Predicted effects of side-chain replacements in a minibinder for a regulator of nucleoside diphosphate kinase

The target is the regulator of nucleoside diphosphate kinase from Phreatobacter oligotrophus.

Target sequence: MTTTLSTAPRRARGRPAIIVSDVDHRIVTGLATGALDRLPAVAEALLDEMDRARIVPAAKRPADVAGLGSRITYRDHEGRERTVDLVLPAQADIHDGRISILTPVGAALIGLSPGQSFTWQGPAGHDRSLTVTAVSPVS

Starting binder sequence: NKELVEEFEKLYENPENWDKLEELLDKYYKEFKKADGKLGRIMKDLKKAIREKDEEEIDFYFFHFLVQLIPFLKNQ

The two are predicted to dock like this:
């Protein structure tokens, strides 16, 4: 039996380093640091991702790599597709499709490109996953 | 105010308590909806996800609920 399902840790090894712009890296690190008290699980996950990220200048982030302001289509584990804009917490409005980076889905999306997946642990250790199918630069 | 956020989080962490999470949402729904329509709408969608036992939707709406709840409670 493999360790790929219910026993995978939240900071699972085997996640590739993501590409993050220098601008996004600075903003997300600040947000996550400030959220450690109130949203520790998401904040710690974001800080871990930012610590191991490959940082590039904003002009050199590939257009199909999700960042703040990206429009992202992804498929969840049950095959459901959503299209969302990845934004700062103050800009979030889930009914307008804008989701906060300070959510598990938002933290999972940053740095991914089409075909890439992210898995994390939800309540009671149940795995959650998503696969990105499209990324568009919005601004 | 942190105590209420922690109560919601505690109930969310264990799916066996999601019926109690729904009850807590119901307890505050009318008050929060009247004060903040967007918060009320997220609470309604989260409650629907719980009734439908849709774990992906529960996770999705729960954290967006927290993102709006925290600043709402600060402005009380």
């Amino acid at each position: 039996m493999t360790t790929t399902l219910s026993t995978a840790p939240r900071r699972a090894r085997g996640r590739p380093a993501i590409i993050v712009s220098d601008v996004d890296h600075r903003i997300v690190t600040g947000l996550a640091t400030g959220a450690l008290d109130r949203l520790p699980a998401v904040a710690e996950a974001l800080l871990d991702e930012m610590d191991r990220a490959r940082i590039v200048p904003a002009a050199k982030r590939p257009a199909d790599v999700a960042g703040l302001g990206s429009r992202i289509t992804y498929r969840d584990h049950e095959g459901r597709e959503r299209t969302v804009d990845l934004v700062l917490p103050a800009q979030a409005d889930i009914h307008d499709g804008r989701i906060s980076i300070l959510t598990p889905v938002g933290a999972a999306l940053i740095g991914l490109s089409p075909g890439q997946s992210f898995t994390w642990q939800g309540p009671a250790g149940h795995d959650r996953s998503l696969t990105v199918t499209a990324v568009s630069p919005v601004s | 105010n942190k105590e209420l956020v922690e109560e919601f989080e505690k109930l969310y962490e264990n799916p066996e308590n999601w019926d109690k999470l729904e009850e807590l949402l119901d307890k505050y729904y009318k008050e929060f909806k009247k004060a903040d329509g967007k918060l009320g709408r997220i609470m309604k969608d989260l409650k629907k996800a719980i009734r439908e036992k849709d774990e992906e939707e529960i996770d999705f709406y729960f954290f967006h609920f927290l993102v709006q709840l925290i600043p709402f409670l600060k402005n009380q």

All structures and outcomes here come from computer predictions, with nothing measured at the bench.

Round 1 makes the replacement Y12->F in the binder's first helix. Relative to the reference (the best design so far, here the starting one), the binder is predicted to be equivalent. Either ring rests against P123 in a target loop, so the hydroxyl seems dispensable. Y12 stays.

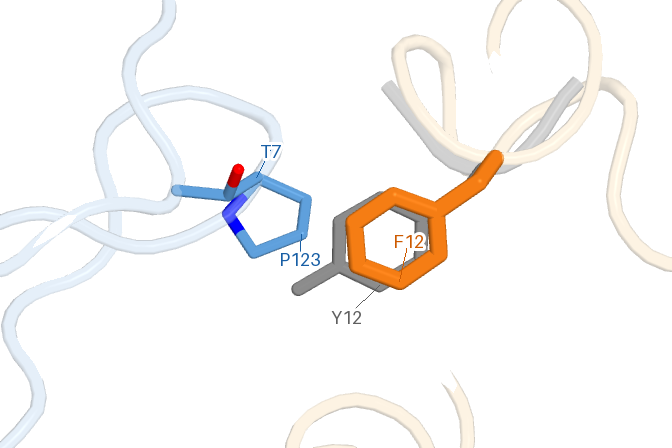
Y12->F near target T7 and P123, with the old side chain gray, the new one orange and target residues blue. Here and below, any dashes link polar atoms that lie close in one sampled model; the text goes by what most predictions agree on, which may be fewer bonds.

Round 2 tries P15->V in the loop after that helix, and its computed effect is to leave binding as it is. Proline touches target P123 and A124, while valine reaches only A124. That small patch apparently tolerates either, and P15 stays.

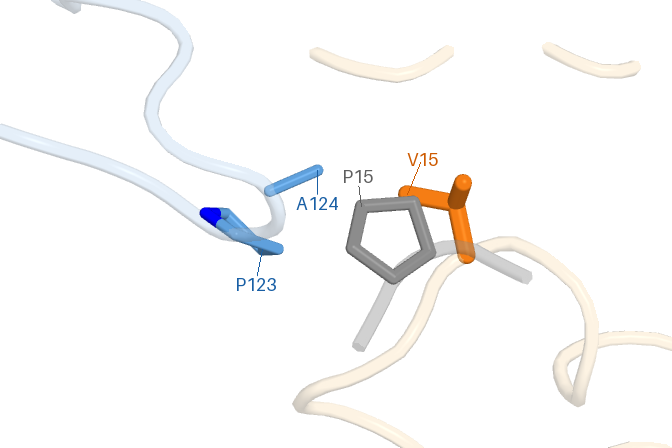
P15->V with target P123 and A124.

With K74->W in helix 4, round 3 gives a complex predicted to be about as tight as the reference. The lysine has no consistent partner, whereas tryptophan lies against target R38. Aromatic rings often pair well with arginine, but this contact brings no evident benefit and is not adopted.

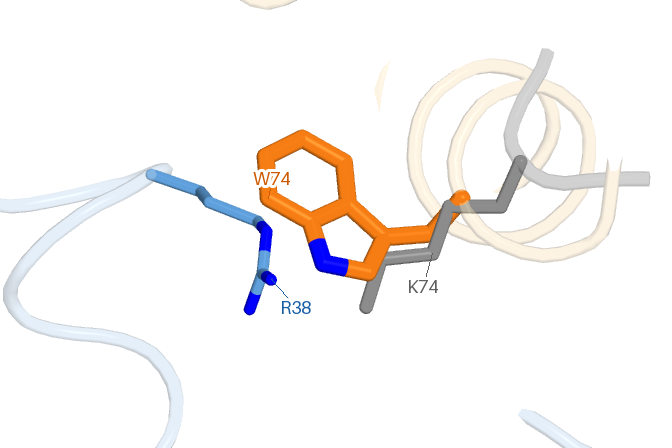
K74->W with target R38.

Round 4 brings D59->E, also in helix 4, and the result is a better predicted binder. Aspartate forms a salt bridge with target R128. Glutamate instead packs against target P104 and W120 and hydrogen-bonds to the tryptophan, while binder E56 picks up contacts with target R80 and R128. The extra methylene plausibly supplies both reach and packing surface. This becomes the reference.

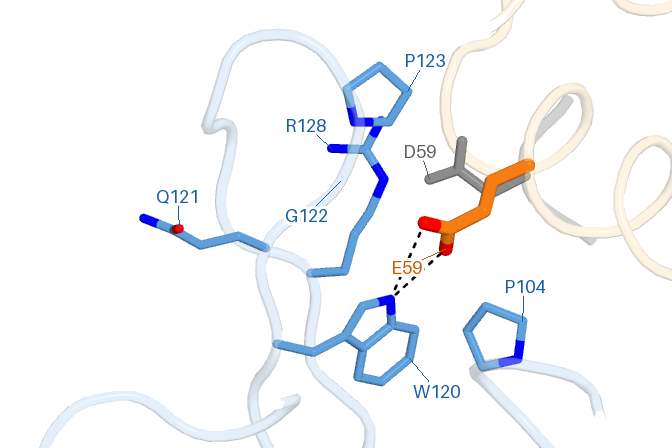
D59->E with target P104, W120, P123 and R128.

Round 5 pairs R41->Y in helix 3 with F60->V in helix 4, which greatly weakens predicted binding. Binder R41 packs against and hydrogen-bonds to target H95, which tyrosine only grazes. Binder F60 covers target I94 and I99, whereas valine hardly reaches I99 and V105. Uncovering that hydrophobic patch is a plausible cost, but either replacement could be responsible. Both are dropped.

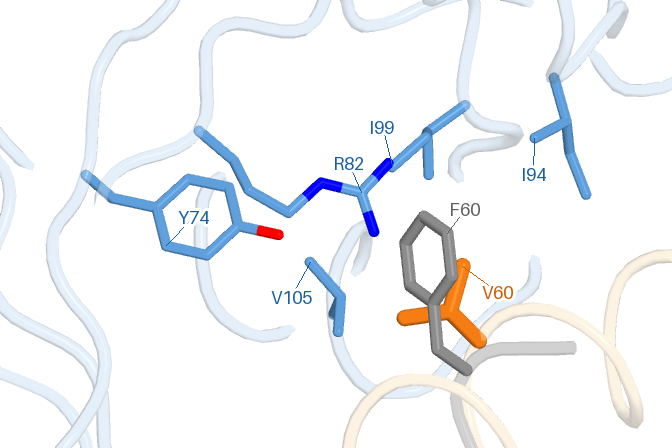
F60->V with target R82, I94, I99 and V105.

In round 6, the complex bearing E55->D in helix 4 is predicted to be looser. Aspartate keeps the salt bridge to target R128 but loses glutamate's hydrogen bond to target H126. Nearby, binder E59 loses its packing on target P104 and its hydrogen bond to W120. The shorter side chain may unsettle this cluster, so E55 stays.

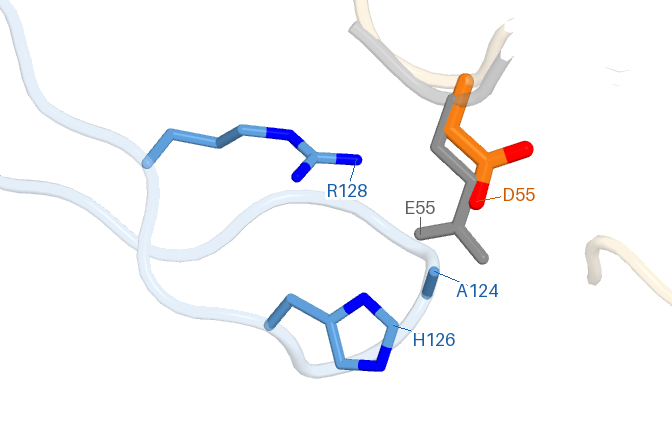
E55->D with target A124, H126 and R128.

Round 7 combines K2->D and E13->D in helix 1, making a better binder in the model. Position 2 gives up a salt bridge to target D37 and just brushes R38, while position 13 touches the target only faintly either way. Binder E56 gains packing against target H77. These contacts do not really explain the gain, and neither replacement can take the credit alone. Both enter the reference.

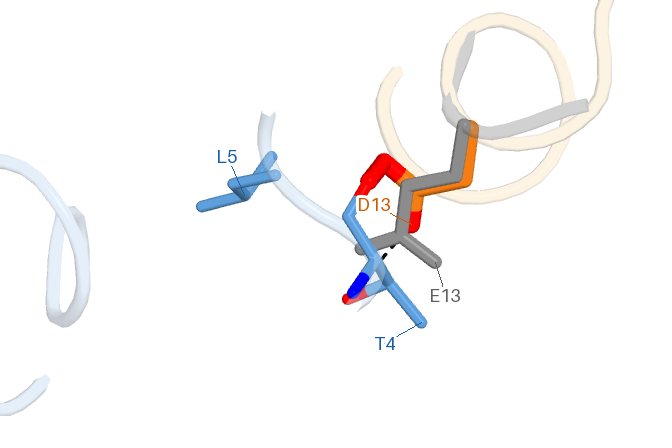
E13->D with target T4 and L5.

Round 8 reverses a helix 1 charge with E9->K, and the predicted effect is stronger binding. Glutamate forms a salt bridge with target R38, while lysine hydrogen-bonds to that residue's backbone. Binder E6 also loses its bridge to R38. Exposed salt bridges compete with water and can be worth little, so reaching the target's main chain may be the more useful contact. K9 is carried forward.

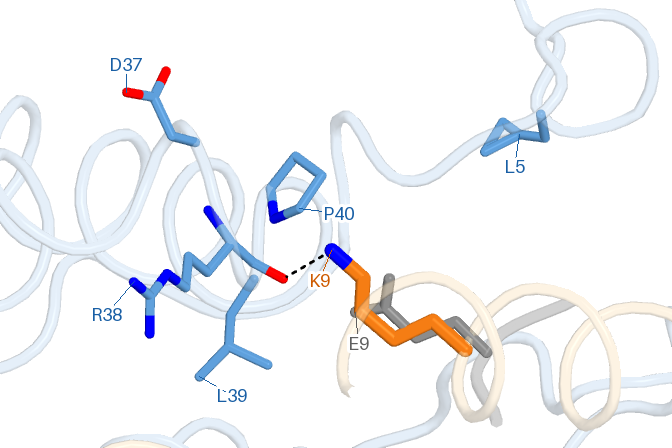
E9->K with target D37, R38, L39 and P40.

Round 9 makes E56->L, F60->Y and H64->A together in helix 4, and the modelled complex is tighter. Binder E56 bridges to target R80 and R128 but also sits close to the acidic D76 and E78. Leucine packs against target D76, H77, E78 and R128 without that repulsion. Tyrosine at 60 keeps the ring's contacts with target R82, I94 and I99. Alanine at 64 retains target I94 but gives up histidine's packing on I99 and T103 and its hydrogen bond to the S100 backbone.

Relief of the charge clash is a reasonable guess, though the three effects cannot be separated. All three join the reference.

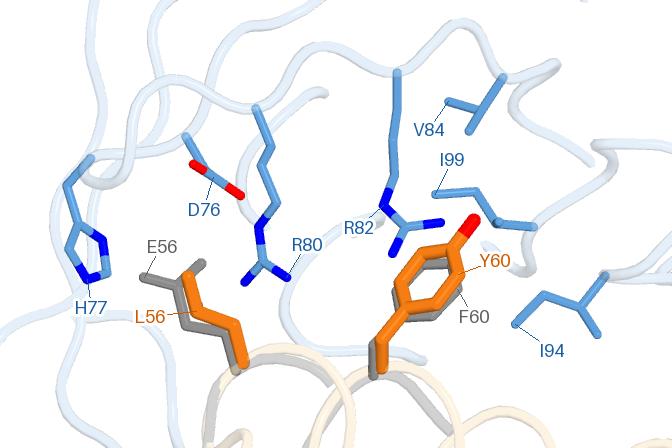
E56->L and F60->Y with target D76, H77, R82, I94 and I99.

Round 10 tries R41->K in helix 3 with P71->R in helix 4, giving a poorer predicted binder. Lysine largely loses arginine's contact with target H95. Proline at 71 has no regular partner, while the new arginine hydrogen-bonds to the backbone of target P89 and A90 and packs against A90. The added bonds do not translate into a gain, and the pair is dropped.

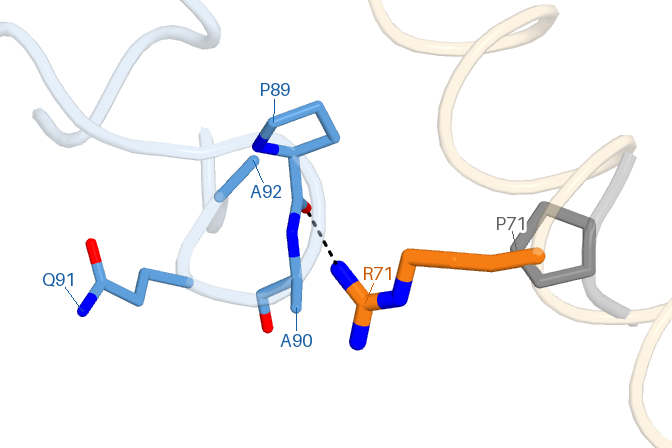
P71->R with target P89, A90, Q91 and A92.

Round 11 tests L73->M in helix 4, which leaves computed binding unchanged. Neither side chain makes lasting contact with the target, so exchanging one hydrophobic residue for another presumably matters little here. L73 stays.

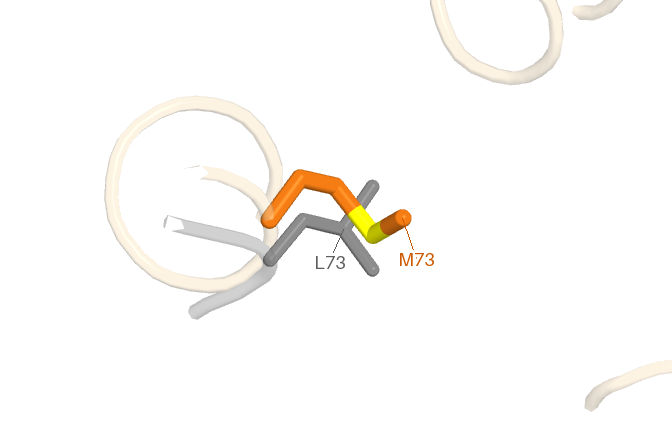
L73->M, with no target residue close enough to draw.

With R41->K and L73->M together in round 12, the complex is predicted to match the reference, and neither is kept. Lysine again only skims target H95, and methionine remains out of contact. Since R41->K is tolerated here, P71->R is the likelier cause of the loss in round 10. Its contacts do not show why, though removing a proline could alter the helix's shape.

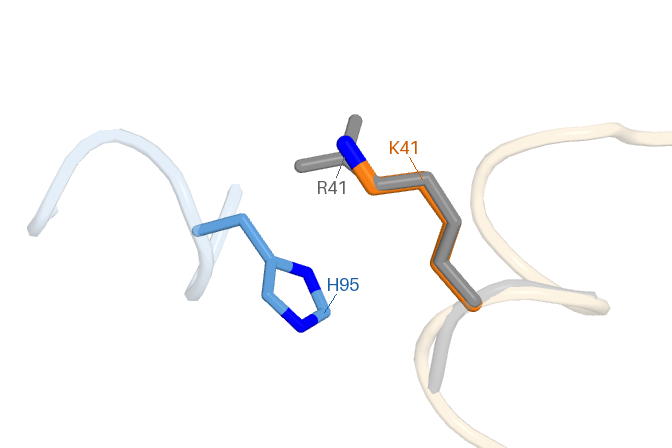
R41->K with target H95.

Round 13 introduces K9->Y and L56->F, for an equivalent predicted binder. At binder position 9, the hydrogen bond to the target R38 backbone gives way to packing on P40. At 56, phenylalanine keeps target D76, H77 and R128 and trades E78 for W120. Unless opposing effects cancel, both sites accept an aromatic ring, and position 9 does not require a positive charge. The reference stands.

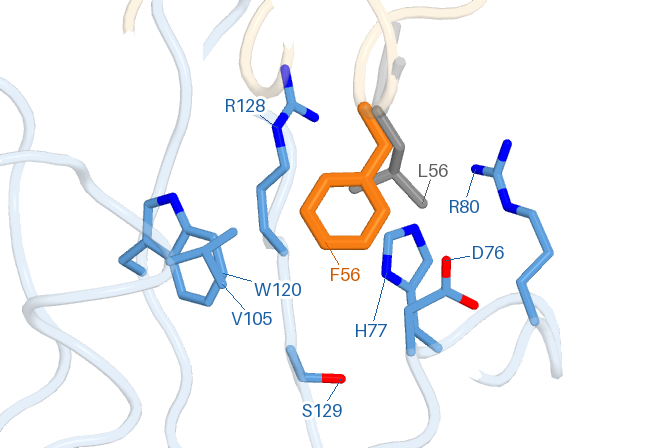
L56->F with target D76, H77, W120 and R128.

Round 14 makes E55->K and Y60->K, and their predicted effect is to weaken binding. Binder position 55 loses its hydrogen bond to target H126 and its salt bridge to R128. Lysine at 60 still touches target I94, but loses I99 and puts a positive charge beside R82. Both lysines face basic parts of the target, so either could hurt. Neither is kept.

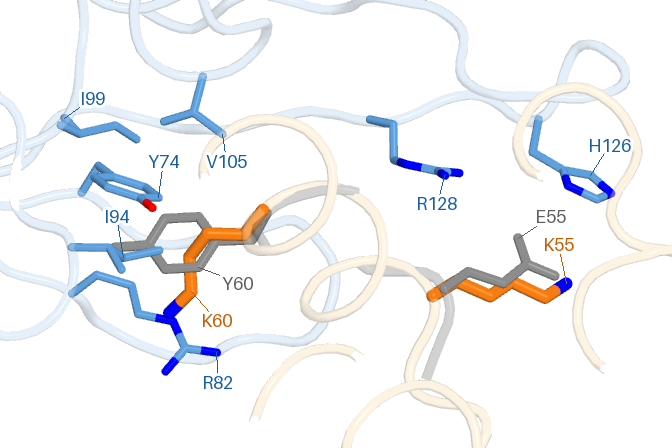
Y60->K and E55->K with target R82, I94, I99, H126 and R128.

In round 15, the complex carrying L73->M and K74->E is expected to be no different from the reference. Methionine again has no partner. At binder position 74, a like-charge encounter with target R38 becomes a salt bridge. That looks attractive, but as with tryptophan, this end of the helix seems to contribute little. Both are set aside.

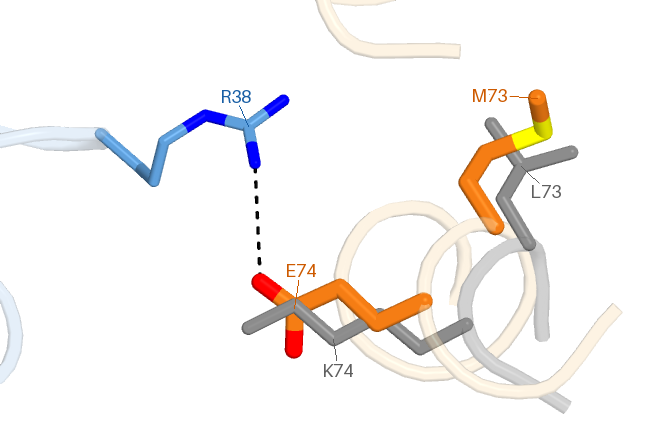
K74->E and L73->M with target R38.

Round 16 tries F63->N in helix 4, and the binder is predicted to be equivalent. Phenylalanine contacts target L39, V42, T103 and P104, while asparagine keeps only T103 and P104. New packing by binder V67 on target L102 and binder I70 on target L39 may compensate. The hydrogen bonds from binder E55 to target H126 and binder E59 to target W120 also disappear, so their loss alone probably does not explain round 6. F63 stays.

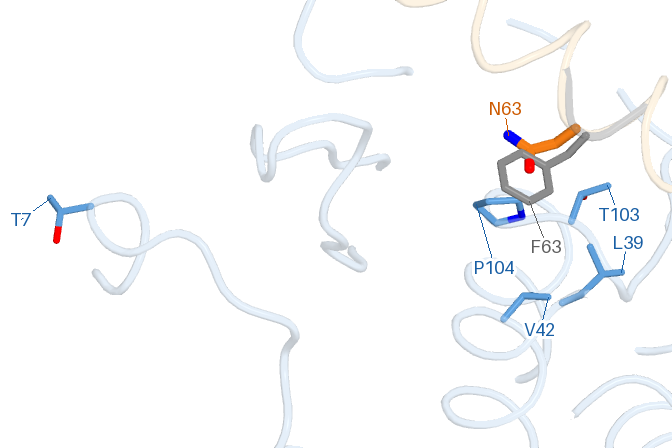
F63->N with target L39, V42, T103 and P104.

Round 17 combines E57->R and Y60->E in helix 4, which sharply weakens modelled binding. Binder position 57 goes from a salt bridge with target R82 to facing it with the same charge. Glutamate at 60 keeps target I99 but loses the ring's packing on R82 and I94, and the binder shifts on the target. Repulsion and a charge on hydrophobic surface could both contribute. The pair is dropped.

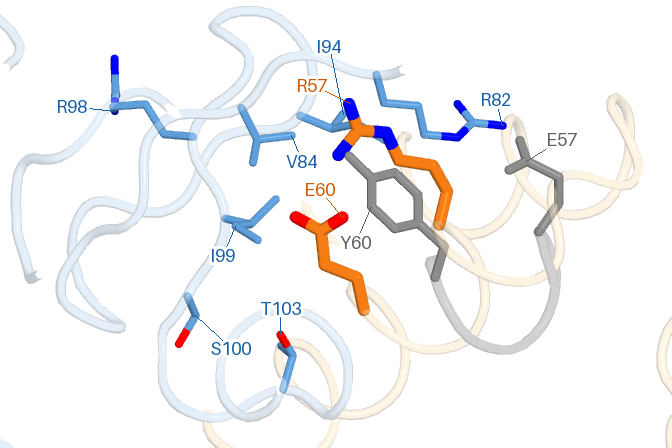
Y60->E and E57->R with target R82, I94 and I99.

With D2->A, E57->D and L66->E in round 18, the complex is predicted to be far looser. In the reference, binder D2 now bridges to target R38, binder E57 bridges to target R82, and binder L66 lightly touches target L39. The variant cannot be placed reliably, so its contacts are unknown. Lost salt bridges or a charge disturbing the binder's own packing are possible causes. None of the three is kept.

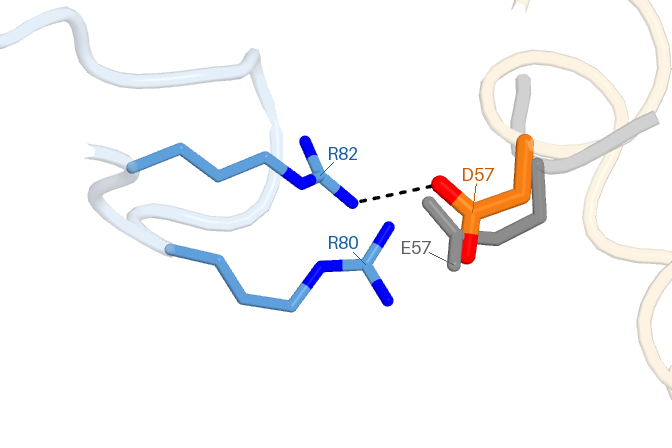
E57->D with target R80 and R82.

Round 19 joins R41->K, F63->N and L73->M, and predicted binding is on a par with the reference. Lysine packs against target H95 as arginine does, asparagine again gives up target L39 and V42, and methionine has no partner. Individually tolerated or previously paired, these replacements add up to no gain, and the reference stands.

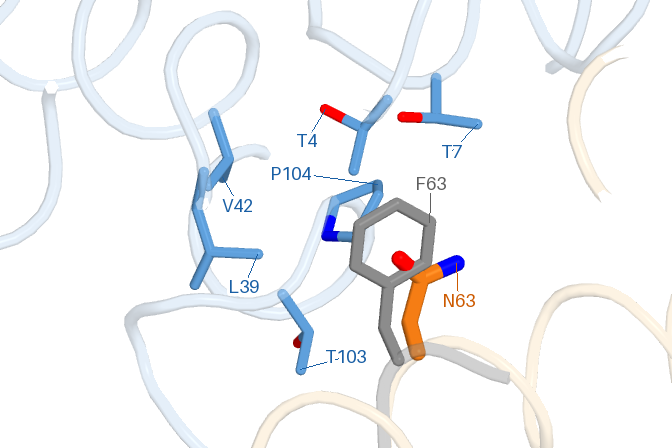
F63->N with target L39, V42, T103 and P104.

The best design overall is the one from round 9, carrying K2->D, E9->K, E13->D, E56->L, D59->E, F60->Y and H64->A. It is predicted to bind far better than the starting design, with a confidently modelled interface.

Final binder sequence: NDELVEEFKKLYDNPENWDKLEELLDKYYKEFKKADGKLGRIMKDLKKAIREKDELEIEYYFFAFLVQLIPFLKNQ

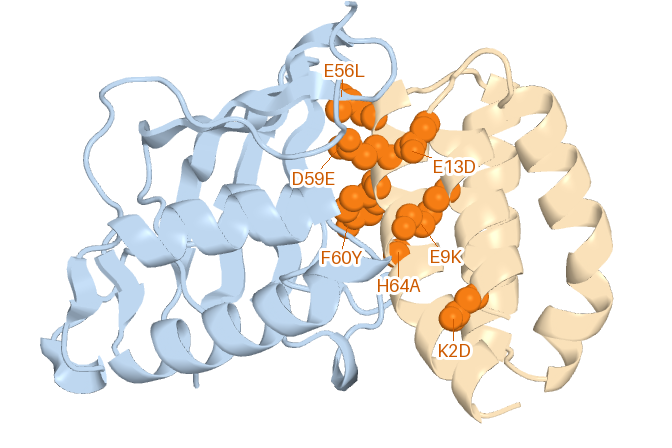
The whole final complex, with the target pale blue, the binder pale orange and side chains that differ from the start as orange spheres.

The predictions favor an interface carried mainly by binder helix 4. They favor an aromatic ring at 60 over target R82, I94 and I99, with binder I42, Y61 and A64 also covering target I94. Every variant with valine, lysine or glutamate at 60 fares worse, though each includes another replacement. Glutamate is preferred to aspartate at both 55, facing target H126 and R128, and 59, reaching target P104 and W120. The best design also keeps glutamate at 57 against target R82 and has leucine at 56 beside target D76 and E78, where phenylalanine seems acceptable too.

In helix 1, the predictions favor lysine over glutamate at 9, near the target R38 backbone, with tyrosine apparently tolerated. Aspartates at 2 and 13 are supported only as a pair. Binder positions 12, 15, 63, 73 and 74 accept the alternatives tried without gain, as does 41 with lysine.

The predictions argue against stripping the ring from 60, shortening the acids at 55 or 59, placing positive charges opposite target R82 or R128, and probably putting arginine at 71. An extra salt bridge or hydrogen bond at the edge of the site is not, by itself, a reason to expect tighter binding.